The target is the type III secretion chaperone SycE from Parachlamydiales.

Target sequence: MVSDLFDALLAEVGKELHIGDLYADRNHSCLIKFKEGVSIQIERDAPGERLIVGTSIGSIPPSKFRENVFREALKSNGLPEPRIGTFAYSKQSDQLILFGTLPMQDLTGEKIIAFLMPFKEKAILWKNAVERGDIPSILGASSFSSGGGGMFGLRP

Starting binder: GDVDEDDDDDGDGFSFRELLEEEEPQSVIDLAPVAFDSEEELEEFADELRDSFDEYMEENPIDDPEAREEAIESFESNLSKLRNYLPPDFLDQ

Computed backbone of the complex, before any changes:
């Protein structure tokens, strides 16, 4: 059953991140709360074919600032890979969301962590920028840092 | 750093699976507050996306023609999806 694989993958991730045993709830989901103030949820899709990694960037009241953040999110979604995650807006919860999927086939804890760590960093940068009232575009949300030290973001 | 796992039940009941599976992310999870008053505004934003893509490609040249074509196809696919999930005041029939 794909449930056993999902539980095994979570256990690998928890071991490698040194956060103890991660386990799925009844809905095949696991929430990881990082010290940086970001919570990332790992889920299995219904067919068990994909792992879903998601987080909320936050709720932004209607404003020009919100529109500018959403426009930058759309620009990030339009870039070719490597693109870490996809931004979306949840009307039901009124939240800007970042998410990604990984195929379950040949998936390992190592591959999950290789996605999860850059995903976490992007989520932190966007969450902090939004909380400060800054537009994340200067952070080079996808593949490079904003202008600070050359093109370092292009290497990974 | 450190991660504190303190599973106190239900910090949030949000489900990304339900959000993604029940309604296509591009058709329901849209950036709806990004409103365009006219097709002209949508085309201006599409031009901004194209400029961003062109700049990225100039700074990251792809010598392999097959890989370059794949990047262009990916961009065109994303642009098409963007138009599908933008607010319907523009697509009002």
């Amino acid at each position: 059953m794909v449930s056993d694989l999902f539980d095994a993958l979570l256990a690998e991730v928890g071991k490698e991140l040194h956060i103890g045993d991660l386990y799925a709830d009844r809905n095949h989901s696991c929430l990881i709360k990082f010290k940086e103030g970001v919570s990332i949820q790992i889920e299995r899709d219904a067919p068990g074919e994909r792992l879903i990694v998601g987080t909320s960037i936050g709720s932004i009241p209607p404003s020009k600032f919100r529109e500018n953040v959403f426009r930058e999110a759309l620009k990030s979604n339009g870039l070719p890979e490597p693109r870490i995650g996809t931004f979306a807006y949840s009307k039901q919860s009124d939240q800007l969301i970042l998410f990604g999927t990984l195929p379950m086939q040949d998936l390992t804890g190592e591959k999950i962590i290789a996605f999860l760590m850059p995903f976490k960093e992007k989520a932190i940068l966007w969450k902090n920028a939004v909380e400060r009232g800054d537009i994340p575009s200067i952070l080079g949300a996808s593949s490079f840092s904003s202008g600070g030290g050359g093109m370092f973001g292009l290497r990974p | 750093g450190d991660v504190d796992e303190d599973d106190d039940d239900d910090g949030d009941g949000f489900s990304f699976r339900e959000l993604l599976e029940e309604e296509e992310p591009q058709s329901v999870i849209d950036l709806a507050p990004v409103a365009f008053d006219s097709e002209e505004e949508l085309e201006e934003f599409a031009d901004e996306l194209r400029d961003s893509f062109d700049e990225y490609m100039e700074e990251n040249p792809i010598d392999d023609p097959e890989a370059r074509e794949e990047a262009i196809e990916s961009f065109e696919s994303n642009l098409s999806k963007l138009r599908n999930y933008l607010p319907p005041d523009f697509l009002d029939q």

All structures and binding changes here are computed predictions, not measurements.

## Design 1

Problem: What does E5T+A32L do to the starting binder?

Solution: Predicted binding is stronger, and this becomes the parent. In helix 2, A32 has no steady contact, whereas L32 reaches target A73, L74, F87 and A88 as the pose shifts. T5 loses a marginal contact with target L22. Filling a hydrophobic patch probably explains the gain, though neither substitution is tested alone.

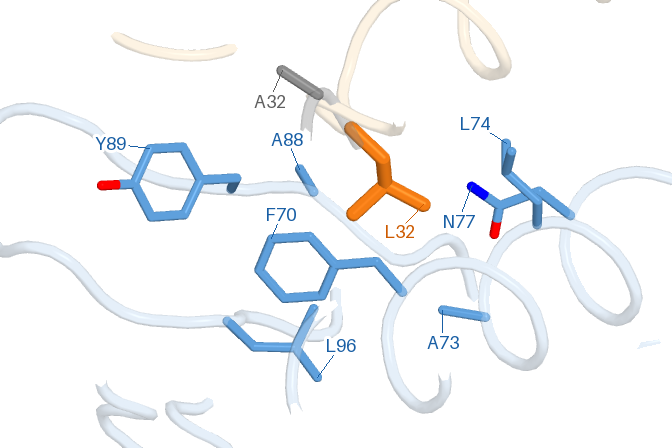
A32L near target A73, L74 and A88, with the old side chain gray, the new one orange and target residues blue. Only one of the repeated predictions is pictured each time, with dashes for its possible hydrogen bonds; the text follows the consensus of the predictions, so the two can differ.

## Design 2

Problem: How does L19F, in helix 1, compare with the parent?

Solution: It scores above the parent and is kept. Leucine rests against target I97; phenylalanine keeps that contact and adds A88, Y89 and S90. The broad ring seems to cover these target strands more fully.

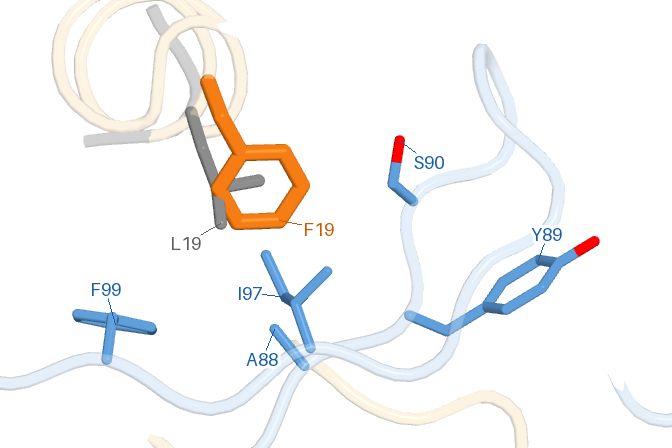
L19F beside target A88, Y89, S90 and I97.

## Design 3

Problem: What follows from D4S+E41D+L49M?

Solution: The trio is predicted to be helpful and carries forward. In helix 3, D41 retains the salt bridge to target R71, and M49 lies against target K75 as leucine does. Loop position 4 has no steady contact either way. These similar contacts leave the gain unexplained.

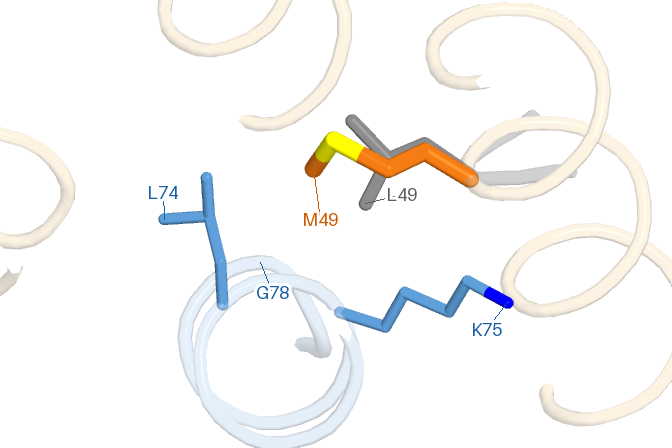
L49M with target L74, K75 and G78.

## Design 4

Problem: How does the binder fare with L20F+L82Q, in helices 1 and 4?

Solution: Predicted binding is weaker, so the parent stays. L20 touches both target I52 and F99, but F20 keeps only F99, while position 82 grazes target L74 before and after. A rigid ring may fit position 20 less well than leucine, although the polar Q82 could also contribute.

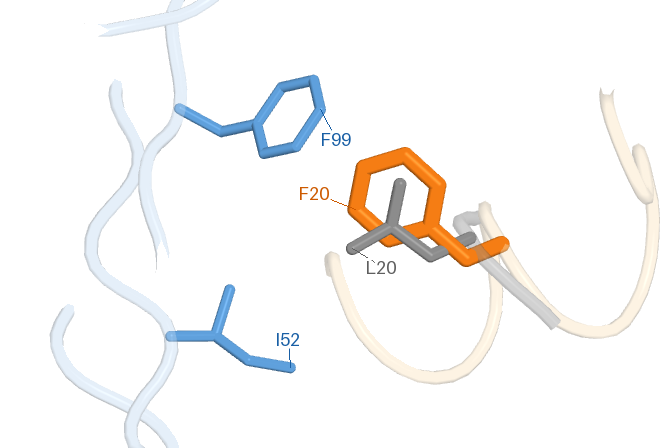
L20F next to target I52 and F99.

## Design 5

Problem: What is the effect of R17I+F36V?

Solution: The pair scores below the parent and is dropped. In helix 1, R17 hydrogen-bonds to the backbone of target N27 and, through its own backbone, to target E43. I17 lies against target E43, R44, D45 and I52 but makes neither bond. Loop residue 36 loses most of its contact with target R71, and the pose shifts. The missing hydrogen bonds are a plausible cost.

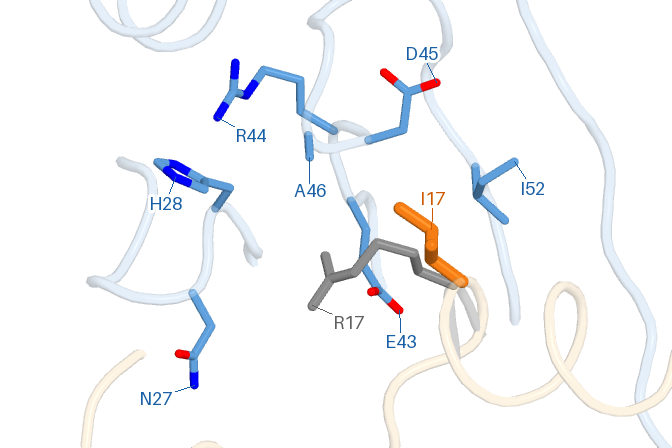
R17I among target N27, E43, D45 and I52.

## Design 6

Problem: Does L31Y+E48A change predicted binding?

Solution: It is essentially unchanged, and the parent is retained. In helix 2, Y31 preserves contacts with target A88 and F99 and a backbone hydrogen bond to Y89, and adds T86. In helix 3, A48 gives up the salt bridge to target K75. Either both changes matter little or they offset each other.

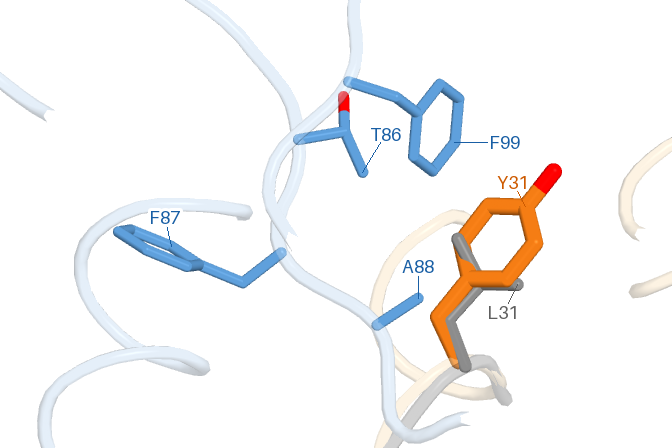
L31Y alongside target T86, A88 and F99.

## Design 7

Problem: What happens with the loop substitutions G1D+V28T?

Solution: They are predicted to be harmless but bring no gain, and are not kept. Position 1 has no steady contact in either form. T28, close to valine in size and branching, meets the same target residues, N77 and T86, suggesting that a hydroxyl is tolerated here.

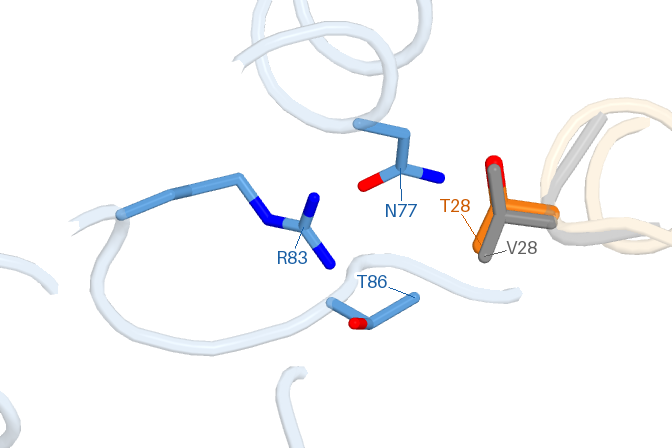
V28T near target N77, R83 and T86.

## Design 8

Problem: Where does Q26T+L82V stand against the parent?

Solution: It scores above the parent and replaces it. Loop position 26 still has no steady partner, and V82 in helix 4 only brushes target L74, as L82 does. Elsewhere, binder R17 gains a salt bridge to target E43, and binder V28 a backbone hydrogen bond to target N77. The benefit may therefore be indirect.

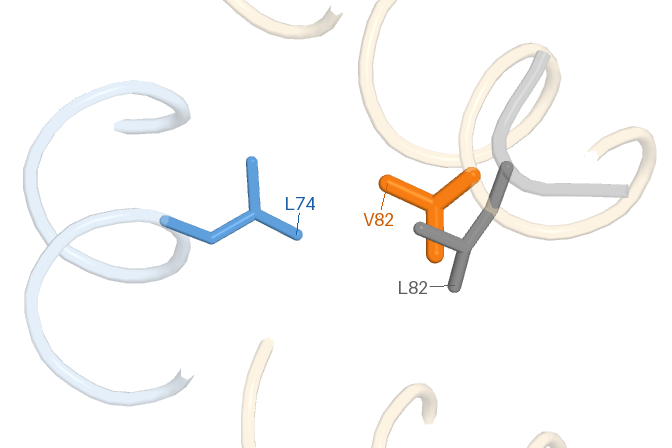
L82V beside target L74.

## Design 9

Problem: What comes of V28A+L32I, just before and within helix 2?

Solution: Predicted binding is much weaker, and the pair is discarded. A28 loses valine's contacts with target N77 and T86. I32 keeps target L74 but lets go of A73, F87 and A88, and the pose shifts. Alanine's small size and isoleucine's branching near the backbone may both limit reach across this patch.

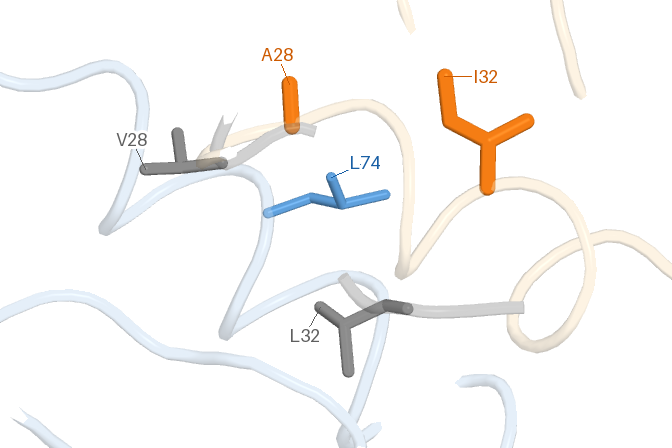
V28A+L32I with target L74.

## Design 10

Problem: How do the loop substitutions S15N+F36L fare?

Solution: The design scores far below the parent, which stays. S15 hydrogen-bonds to target E43, whereas the longer N15 only skims Q41 and E43. L36 largely loses the ring's contact with target R71. The pose shifts and binder R17 loses its salt bridge, so disturbed polar contacts around target E43 may be part of the cause.

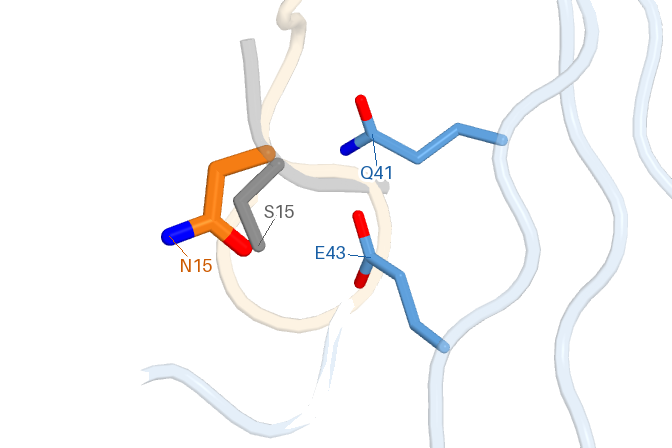
S15N near target Q41 and E43.

## Design 11

Problem: What does F36V+F90L do?

Solution: Predicted binding is stronger, making this the new parent. V36 no longer rests on target R71, and position 90 in helix 5 has no steady contact either way. The pose shifts, bringing binder F16 against target E43 and letting binder E23 hydrogen-bond to target S90, though other bonds are lost. The rearrangement may explain the gain, and the ring at position 36 appears dispensable in this setting.

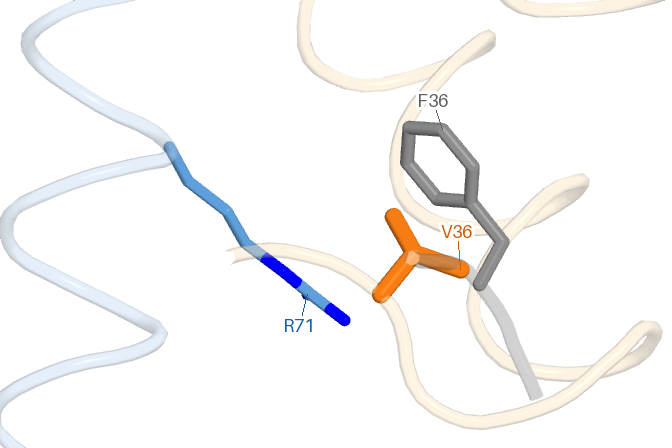
F36V with target R71.

## Design 12

Problem: What is the result of D12N+F14L+F16A, around the start of helix 1?

Solution: The set is predicted to be very harmful and is rejected. F16 spreads across target Q41, E43, G54, T55 and I97; A16 keeps its backbone bond to E43 but otherwise meets only F99. L14 stays against target I97 yet loses the backbone bond to Q41. Position 12 has no steady contact. Losing aromatic coverage of the target strands is the likely cause, though the two rings are not tested separately.

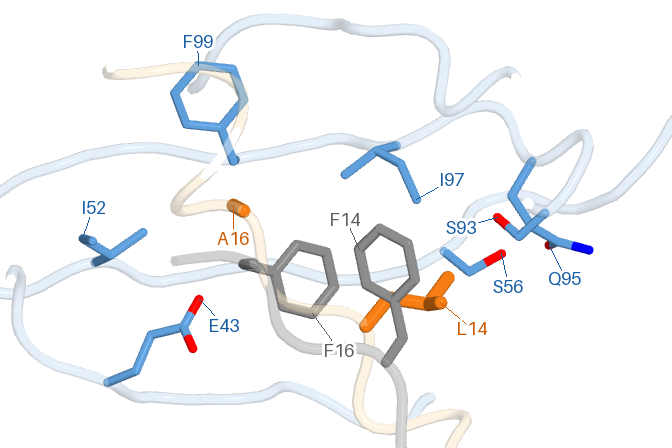
F14L+F16A among target E43, Q95, I97 and F99.

## Design 13

Problem: How does V28W perform on its own?

Solution: It scores far below the parent and is dropped. In the parent's current pose, V28 sits against target L74. Tryptophan instead leans on target N77 and hydrogen-bonds to its backbone, while binder P25 loses target A88 and binder S27 loses N77. The bulky ring apparently disrupts the loop more than its new bond can repay.

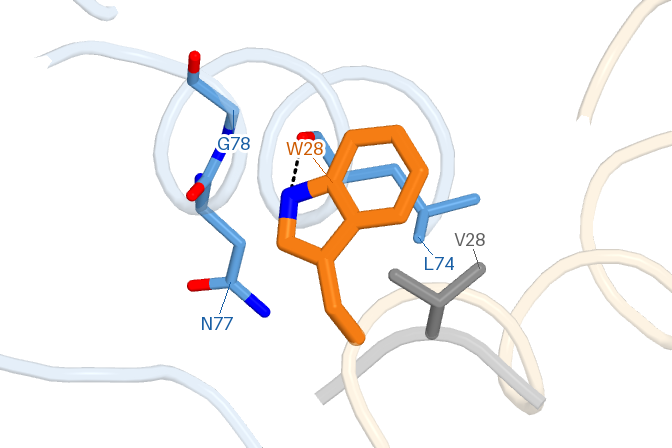
V28W beside target L74, N77 and G78.

## Design 14

Problem: What happens with S27A+V34I?

Solution: Predicted binding is much weaker, so the parent stands. In helix 2, I34 touches target R66, F70 and Y89 just as valine does. Loop residue 27 trades its backbone bond to target N77 for one to Y89, and binder P25 and V28 lose target A88 and L74, respectively. Loop rearrangement seems the likelier cause, but the extra bulk of I34 cannot be excluded.

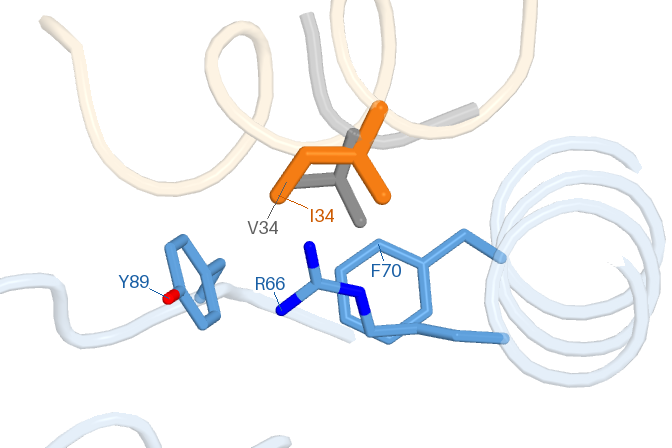
V34I with target R66, F70 and Y89.

## Design 15

Problem: What does adding positive charge through A35K+D37K do?

Solution: The pair is predicted to be strongly harmful and is not kept. In helix 2, A35 nestles against target F70 and R71; K35 retains only the backbone bond to R71. In the following loop, D37 lies near target E67, but K37 lies near target K64, exchanging one like-charge pairing for another. The pose shifts, perhaps because lysine is too long for position 35 or is repelled by nearby positive residues.

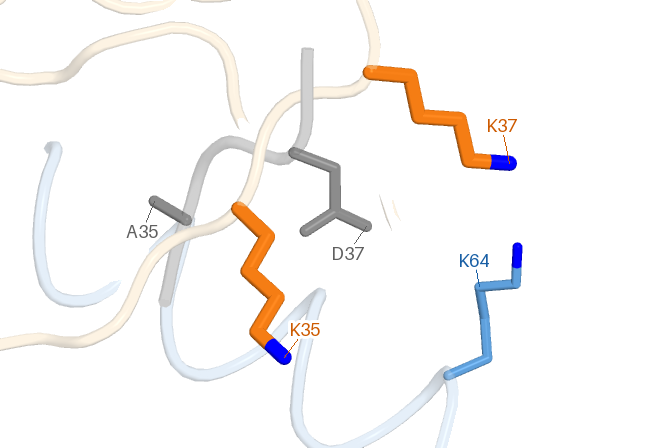
A35K+D37K with target K64.

## Design 16

Problem: How does V28G+L31P compare with the parent?

Solution: It scores far below the parent and is set aside. G28 loses valine's contact with target L74. L31 spans target F70, L74, A88 and Y89, whereas P31 has only A88 and a backbone bond to Y89. Both substitutions remove hydrophobic surface, and flexible glycine and helix-straining proline may also unsettle the entry to helix 2.

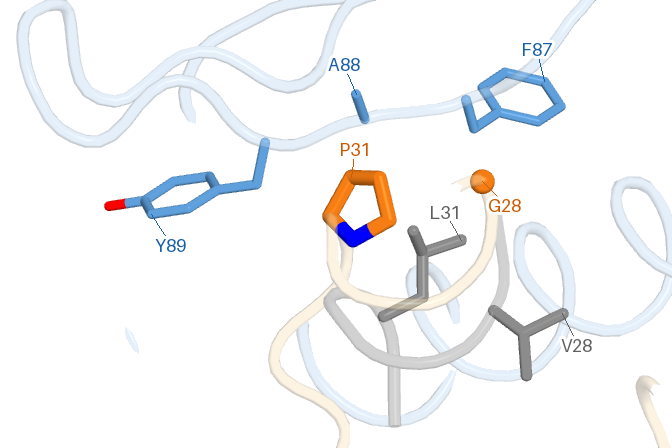
V28G+L31P near target F87, A88 and Y89.

## The resulting binder

Design 11 is the best overall, with predicted binding much stronger than at the start and a confidently modelled interface. It carries D4S+E5T+L19F+Q26T+A32L+F36V+E41D+L49M+L82V+F90L.

Final sequence: GDVSTDDDDDGDGFSFREFLEEEEPTSVIDLLPVAVDSEEDLEEFADEMRDSFDEYMEENPIDDPEAREEAIESFESNLSKVRNYLPPDLLDQ

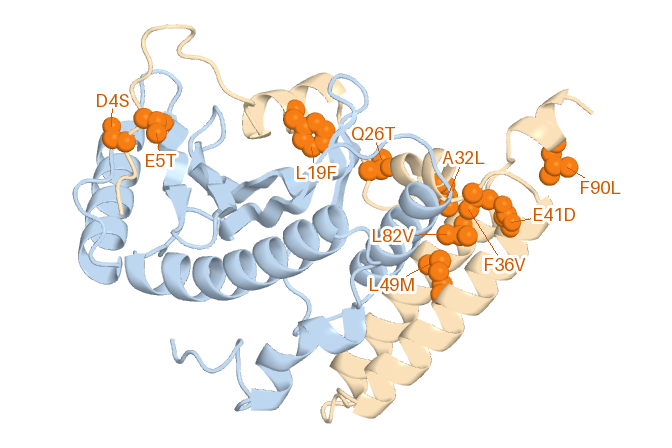
The final complex, with the target pale blue, the binder pale orange and side chains that differ from the start as orange spheres.

## What this target wants

The predictions favor aromatic residues at binder positions 14, 16 and 19, covering the target strands around I97, with the clearest evidence for F19. They also favor leucine at 20, against target I52 and F99, and hydrophobic side chains at 31 and 32 for the patch around target L74. Leucine suits both, and tyrosine appears tolerated at 31 in an earlier pose. Position 28 does best with a valine-sized residue, and 35 with a small one.

Polar contacts surround this core in the favored model: binder R17 bonds to target N27 and E43, binder E23 to target S90, and binder S27 to target N77. Acidic binder residues 41 and 48 pair with target R71, and 48 also with K75, though that bridge may be dispensable.

The predictions argue against shrinking the aromatics, placing tryptophan at 28, or adding lysines at 35 and 37. Designs with asparagine at 15, alanine at 27, a tiny residue at 28, proline at 31 or isoleucine at 32 also fare poorly, but each of these comes paired with another substitution, so its own share is uncertain.